# Side-chain replacements in a nanobody against a cold-shock domain protein

The starting design was a 117-residue nanobody (VHH), modelled against a CSD domain-containing protein from the Sinorhizobium/Ensifer group.

Target sequence: MITGTIMRFDFNRGYGFVKPEDGSRAVYVDARALYRSGIKSIFPGQTFRFEIWKDEKGRIAARNLRL

Starting nanobody: EVQLVESGGGLVQPGGSLRLSCAASGGTISNSAMGWFRQAPGKEREFVAAILVRFGLVAYADSVKGRFTISADNSKNTAYLQMNSLKPEDTAVYYCAKYGRDGPSDWGQGTLVTVSS

A model of the two together, with the target as the first chain:
């Protein structure tokens, strides 16, 4: 798992990005991933531990997010 | 076009509570994001809270986190803002919005919340 911060979540499109703390490329996250991780509340700058995976659309994305 | 009507605003003492309602008509909110924004005199409109109704995912501005709760009731096609531990700094006109393709697009008329002794 890696640690990062949510930069911005677009509520009309249901997705956002998590910036890893090591400065590497921002990672896609969507509302379904948050829901499946049991996360019900987010705010800008919030920190998560998460796994990177390649989703069904071939995107490099976050899953299994933990506070 | 979705029409939004806010209610529940008023005058309240510091430490008090209010519940704002945002009734939607002309469309459902169940597959939408809904938000609350506020504007104090002489300031820009600022974000307060949002909910992605389908997933129950919420977000709050730092200034209201822990004190305000956004929710939605699909059977009543209504979003709510429960405001607890109110402070004079919360005094503003509160607006409900429904998010469209490019952000908040349908707005209510606003309801005034005044927090004063």

Numbering runs sequentially along each chain, without an antibody scheme. All structures and changes in binding were computed, not measured.

The nanobody sat mainly on CDR2. Its Phe55 lay against a target helix, Leu57 met a largely hydrophobic patch, and Val58 paired with the backbone of a target loop. Binder Ala33, Ala50, Leu52 and Ala59 surrounded target Phe11, while CDR3 reached target Asn12. Each variant was compared with the parent sequence, meaning the best design up to that point.

## Phe55Val/Ala59Ile/Arg101Pro

Binder Phe55 had packed on target Ala31, Arg32 and Tyr35, Ala59 on target Phe11, and the Arg101 backbone had hydrogen-bonded to target Asn12. With Phe55Val/Ala59Ile/Arg101Pro, the predicted association deteriorated. No reliable pose emerged. Valine offers less surface, isoleucine needs more room and proline lacks a backbone NH, so any of them could have contributed.

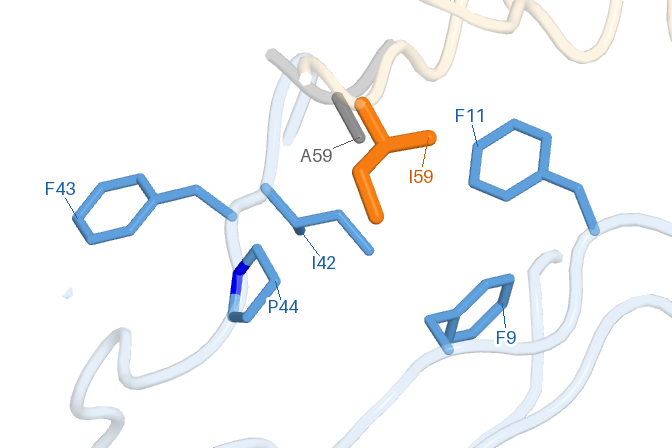
Ala59Ile near target Phe9, Phe11 and Ile42, with the old side chain gray, the new one orange and target residues blue. The close-ups each come from a single predicted structure, whose polar contacts are dashed; the text counts only contacts that most of the models share.

## Phe55Tyr/Leu57Phe

Both sites were in CDR2, Phe55 on the target helix and Leu57 against target Phe9, Phe11, Leu34, Lys40 and Ile42. Phe55Tyr/Leu57Phe was computed to be unfavorable for binding. The placement became uncertain, perhaps because the added hydroxyl or the bulkier ring fitted poorly.

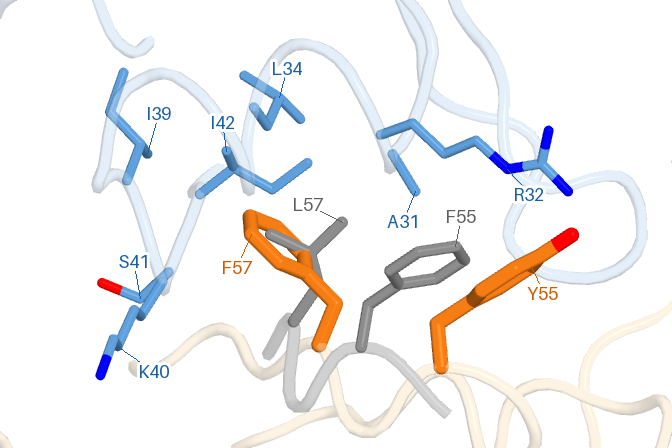
Phe55Tyr/Leu57Phe with target Ala31, Arg32, Leu34 and Ile42.

## Leu57Val/Arg101Lys

Take Leu57Val/Arg101Lys, which changed the leucine on the hydrophobic patch and the CDR3 arginine bonded to target Asn12. It hurt predicted binding and gave no dependable pose. Lysine preserves both charge and backbone, so valine's shorter reach seemed the likelier cause.

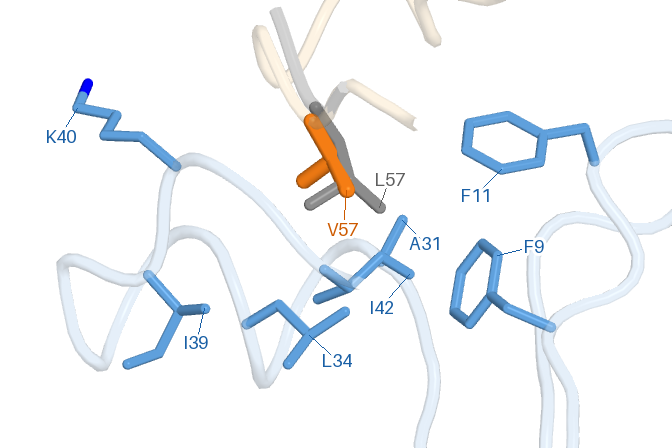
Leu57Val among target Phe9, Phe11, Leu34 and Ile42.

## Gly56Arg

Gly56 in CDR2 had only grazed target Lys40. With Gly56Arg, the modelled association seemed to hold, and the parent sequence was kept. Arginine made the same marginal contact, suggesting room for a long side chain but little for it to grip.

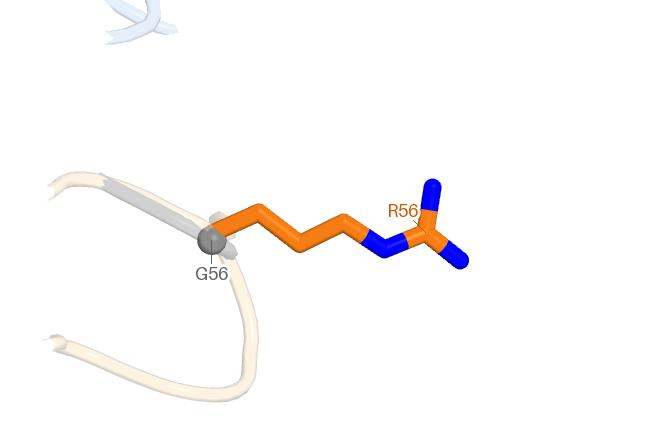
Gly56Arg, with no target residue close enough to be drawn.

## Ile51Leu/Phe55Gly/Arg101Leu

Binder Ile51 had brushed target Phe11, Phe55 had covered the helix, and Arg101 had bonded to target Asn12. Ile51Leu/Phe55Gly/Arg101Leu was predicted to be unfavorable. The complex could not be placed with confidence. Removing the whole ring at 55 was a plausible cause, though it was not isolated.

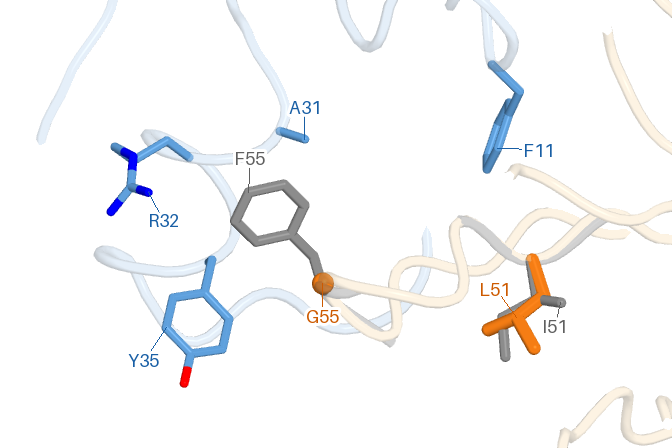
Ile51Leu and Phe55Gly laid onto the earlier design's pose, near target Phe11, Ala31, Arg32 and Tyr35.

## Leu57Glu/Tyr99Trp/Arg101Pro

Consider Leu57Glu/Tyr99Trp/Arg101Pro. Leu57 had occupied the hydrophobic patch, while Tyr99 and Arg101 had both met target Asn12. The combination badly hurt predicted binding, leaving no credible pose. Burying a carboxylate among nonpolar groups is costly, and the CDR3 replacements may have added to that.

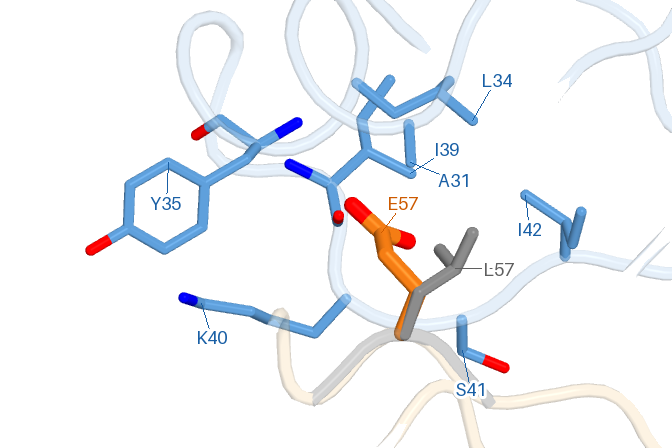
Leu57Glu laid onto the earlier design's pose, beside target Leu34, Lys40 and Ile42.

## Leu52Ile/Arg54Lys

In CDR2, Leu52 had packed on target Phe11, and Arg54 had sat near the like-charged target Arg32. With Leu52Ile/Arg54Lys, the computed association stayed about level, so neither was kept. Ile52 touched target Phe9 as well as Phe11, and Lys54 made no lasting contact. These apparent advantages evidently counted for little.

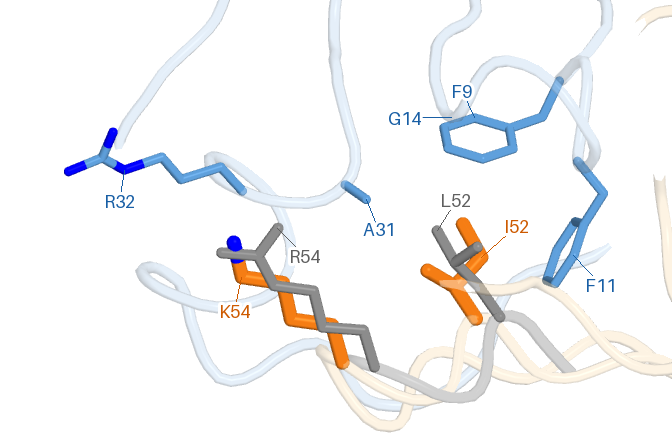
Leu52Ile/Arg54Lys near target Phe9, Phe11 and Arg32.

## Phe55Ser

Here only the binder ring on target Ala31, Arg32 and Tyr35 changed. Phe55Ser was unfavorable for predicted binding, and the pose was unresolved. This single replacement suggested that the helix needed more nonpolar surface than serine supplies.

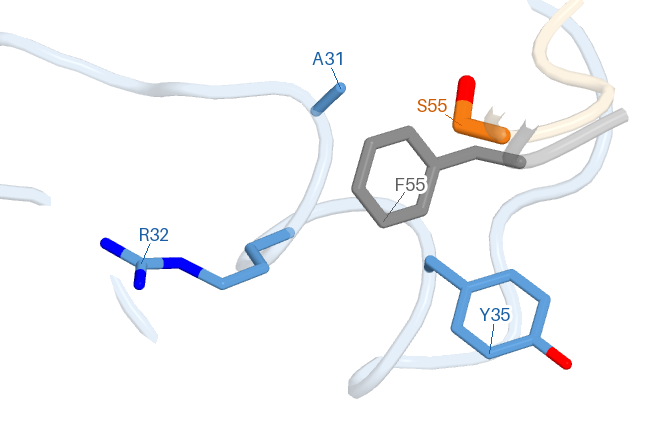
Phe55Ser facing target Ala31, Arg32 and Tyr35.

## Val58Gly

Now take Val58Gly in CDR2. Valine had packed on target Ser41 and made backbone hydrogen bonds with target Lys40 and Ile42. The replacement helped predicted binding and entered the parent sequence.

Glycine kept those bonds, which need no side chain. Framework Tyr60 now packed on target Ser41 and paired with the target Ile42 backbone, although binder Gly100 lost its bond to target Asn12. Removing the branched side chain may have let the two backbones settle together better.

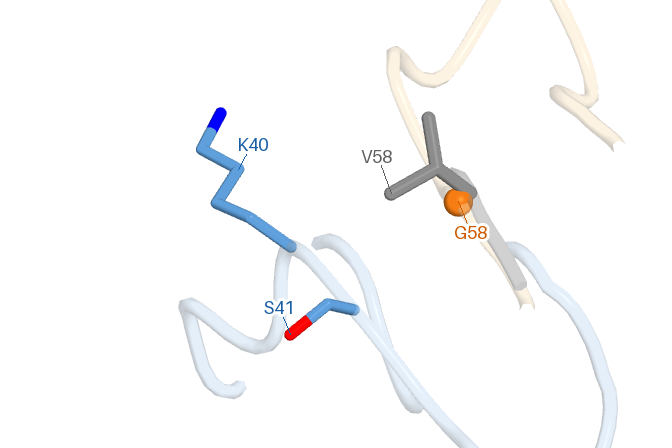
Val58Gly beside target Lys40 and Ser41.

## Leu52Ile/Gly56Arg

Binder Leu52 had rested on target Phe11, and Gly56 had skimmed target Lys40. With Leu52Ile/Gly56Arg, the predicted association improved, and both were carried forward.

Ile52 added target Phe9, Arg56 remained peripheral, and binder Gly100 regained its bond to target Asn12. Each replacement had appeared in a neutral variant before, so their pairing or the Gly58 background may have mattered. The contacts did not settle which.

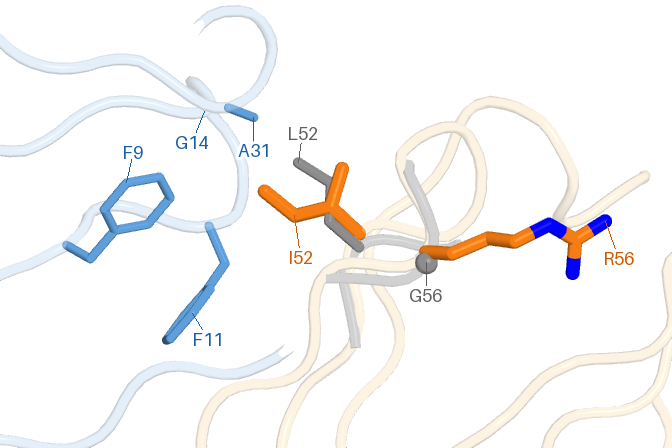
Leu52Ile/Gly56Arg with target Phe9, Phe11, Gly14 and Ala31.

## Ala33Leu/Ile52Leu/Phe55Trp

Ala33 in CDR1 had touched target Phe11, Ile52 target Phe9 and Phe11, and Phe55 the helix. Ala33Leu/Ile52Leu/Phe55Trp was computed to be favorable and became the parent sequence.

Leu33 spanned target Phe11 and Asn12, and Trp55 covered the same helix residues as before. The restored Leu52 only brushed the target. Binder Leu57 gained packing on target Phe11 but left Lys40, while binder Ala50 and Ala59 lost target Phe11 and Ile42, respectively. Larger nonpolar surfaces at 33 and 55 plausibly outweighed those losses, though no replacement could be credited alone.

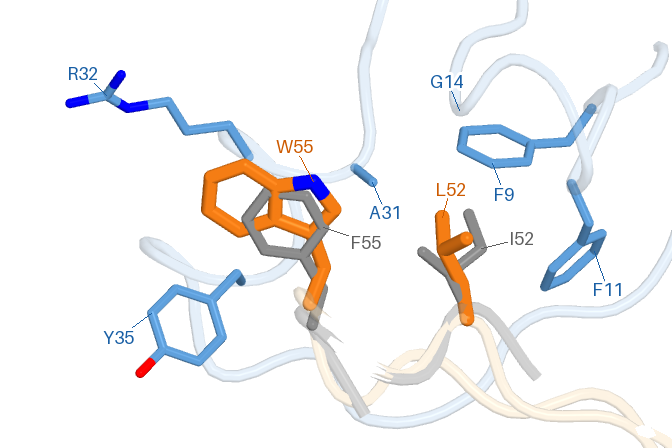
Phe55Trp and Ile52Leu with target Phe11, Ala31, Arg32 and Tyr35.

## Leu33Asn/Tyr99Asp

Consider Leu33Asn/Tyr99Asp. Leu33 had packed on target Phe11 and Asn12, which Tyr99 by then scarcely reached. The pair sharply hurt predicted binding.

Asn33 retained only target Phe11, Asp99 stayed marginal, and binder Gly100 lost its hydrogen bond. Binder Ala50, Leu52 and Ala59 gained packing without rescuing the design. A polar amide was probably a poor partner for the target's aromatic ring, though the new charge may also have cost something.

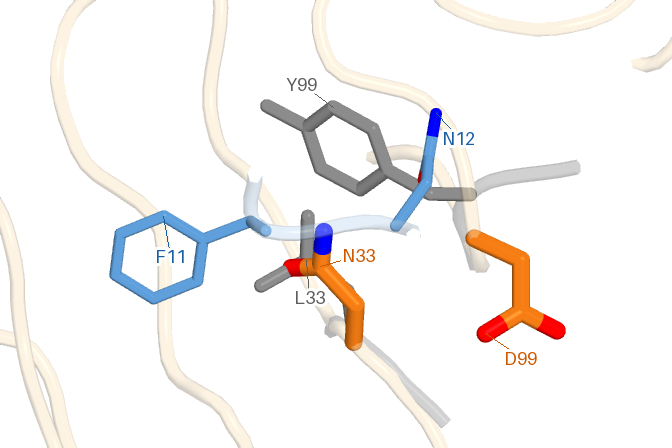
Leu33Asn/Tyr99Asp near target Phe11 and Asn12.

## Leu33Phe/Leu52Pro/Arg56Lys

Binder Leu33 had covered target Phe11 and Asn12, Leu52 had grazed target Phe11, Gly14 and Ala31, and Arg56 had brushed target Lys40. With Leu33Phe/Leu52Pro/Arg56Lys, the modelled association deteriorated greatly. No trustworthy pose remained. Proline might have distorted CDR2, or the ring at 33 might have crowded its neighbors.

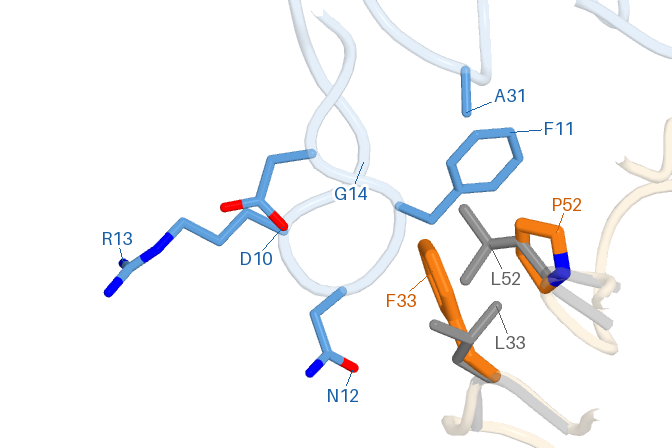
Leu33Phe and Leu52Pro laid onto the earlier design's pose, near target Phe11, Asn12 and Gly14.

## Leu33Val/Trp55Tyr/Arg56Ala

Leu33 had lain on target Phe11 and Asn12, Trp55 on the helix, and Arg56 at the edge of target Lys40. Leu33Val/Trp55Tyr/Arg56Ala was predicted to be strongly unfavorable.

Val33 no longer packed on target Asn12, but Tyr55 and Ala56 kept their predecessors' partners, and binder Leu52 gained packing on target Phe11. Smaller side chains may have filled the interface less well, but the contacts hardly explained so large a drop.

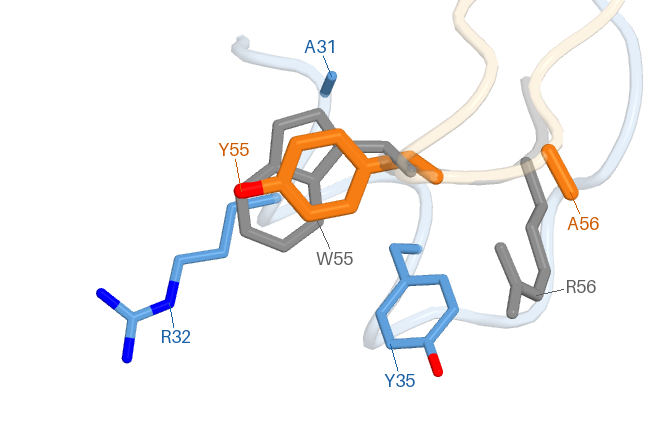
Trp55Tyr/Arg56Ala with target Ala31, Arg32 and Tyr35.

## Trp55Tyr/Gly58Val

Take Trp55Tyr/Gly58Val, altering the ring on the helix and the glycine paired with target Lys40 and Ile42. It severely hurt predicted binding, and the placement was unreliable. Restoring valine reversed an earlier gain, and tyrosine may have covered the helix less well than tryptophan.

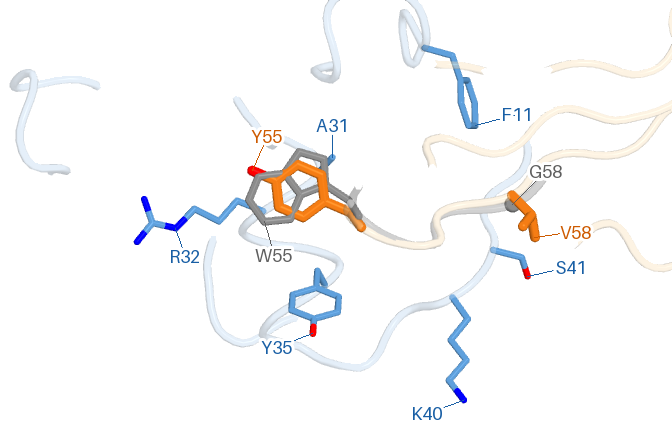
Trp55Tyr/Gly58Val near target Arg32, Tyr35, Lys40 and Ser41.

## Leu33Phe/Leu52Asp

Binder Leu33 and Leu52 had flanked target Phe11, the former packing on it and on Asn12, the latter touching lightly. With Leu33Phe/Leu52Asp, the computed association fell steeply.

Phe33 traded target Asn12 for Gly14, and Asp52 skimmed target Phe11 and Ala31. Binder Leu57 lost target Phe11 and Gly100 lost its bond, despite new contacts from binder Ala50, Ala59 and Tyr60. An oversized ring or a charge in nonpolar surroundings could have been responsible.

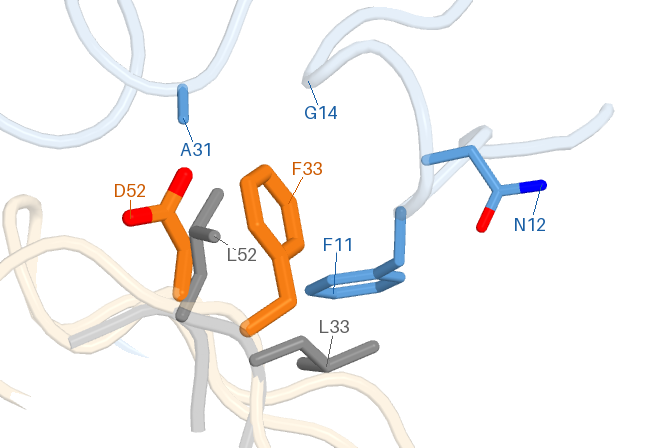
Leu33Phe/Leu52Asp with target Phe11, Asn12, Gly14 and Ala31.

## What this target wants from a binder

The best design carried Ala33Leu/Phe55Trp/Gly56Arg/Val58Gly, with position 52 back at leucine. It was predicted to bind far better than the start, with moderate confidence in its interface.

Final nanobody: EVQLVESGGGLVQPGGSLRLSCAASGGTISNSLMGWFRQAPGKEREFVAAILVRWRLGAYADSVKGRFTISADNSKNTAYLQMNSLKPEDTAVYYCAKYGRDGPSDWGQGTLVTVSS

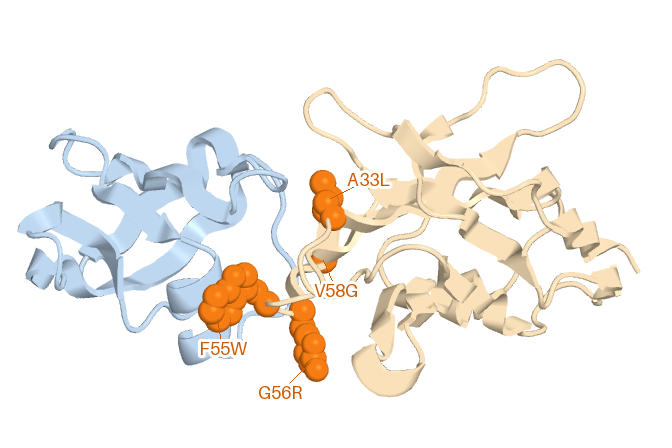
The final complex, with the target pale blue, the binder pale orange and side chains differing from the start as orange spheres.

The predictions favored a hydrophobic interface centered on CDR2: tryptophan at binder 55 against target Ala31, Arg32 and Tyr35, leucine at 57 against target Phe9, Phe11, Leu34 and Ile42, and leucine at 33 across target Phe11 and Asn12. Glycine was preferred over valine at 58, where the backbone bonded to target Lys40 and Ile42. Binder Ala59, Tyr60 and the Gly100 backbone added support at target Phe11, Ser41 and Asn12, respectively. Position 52 accepted leucine or isoleucine, and 56 had room for arginine.

The predictions argued against small side chains or tyrosine at 55, departures from leucine at 33 or 57, and proline or aspartate at 52. Apart from Phe55Ser, those warnings came from combined replacements, so they are less certain for any one position.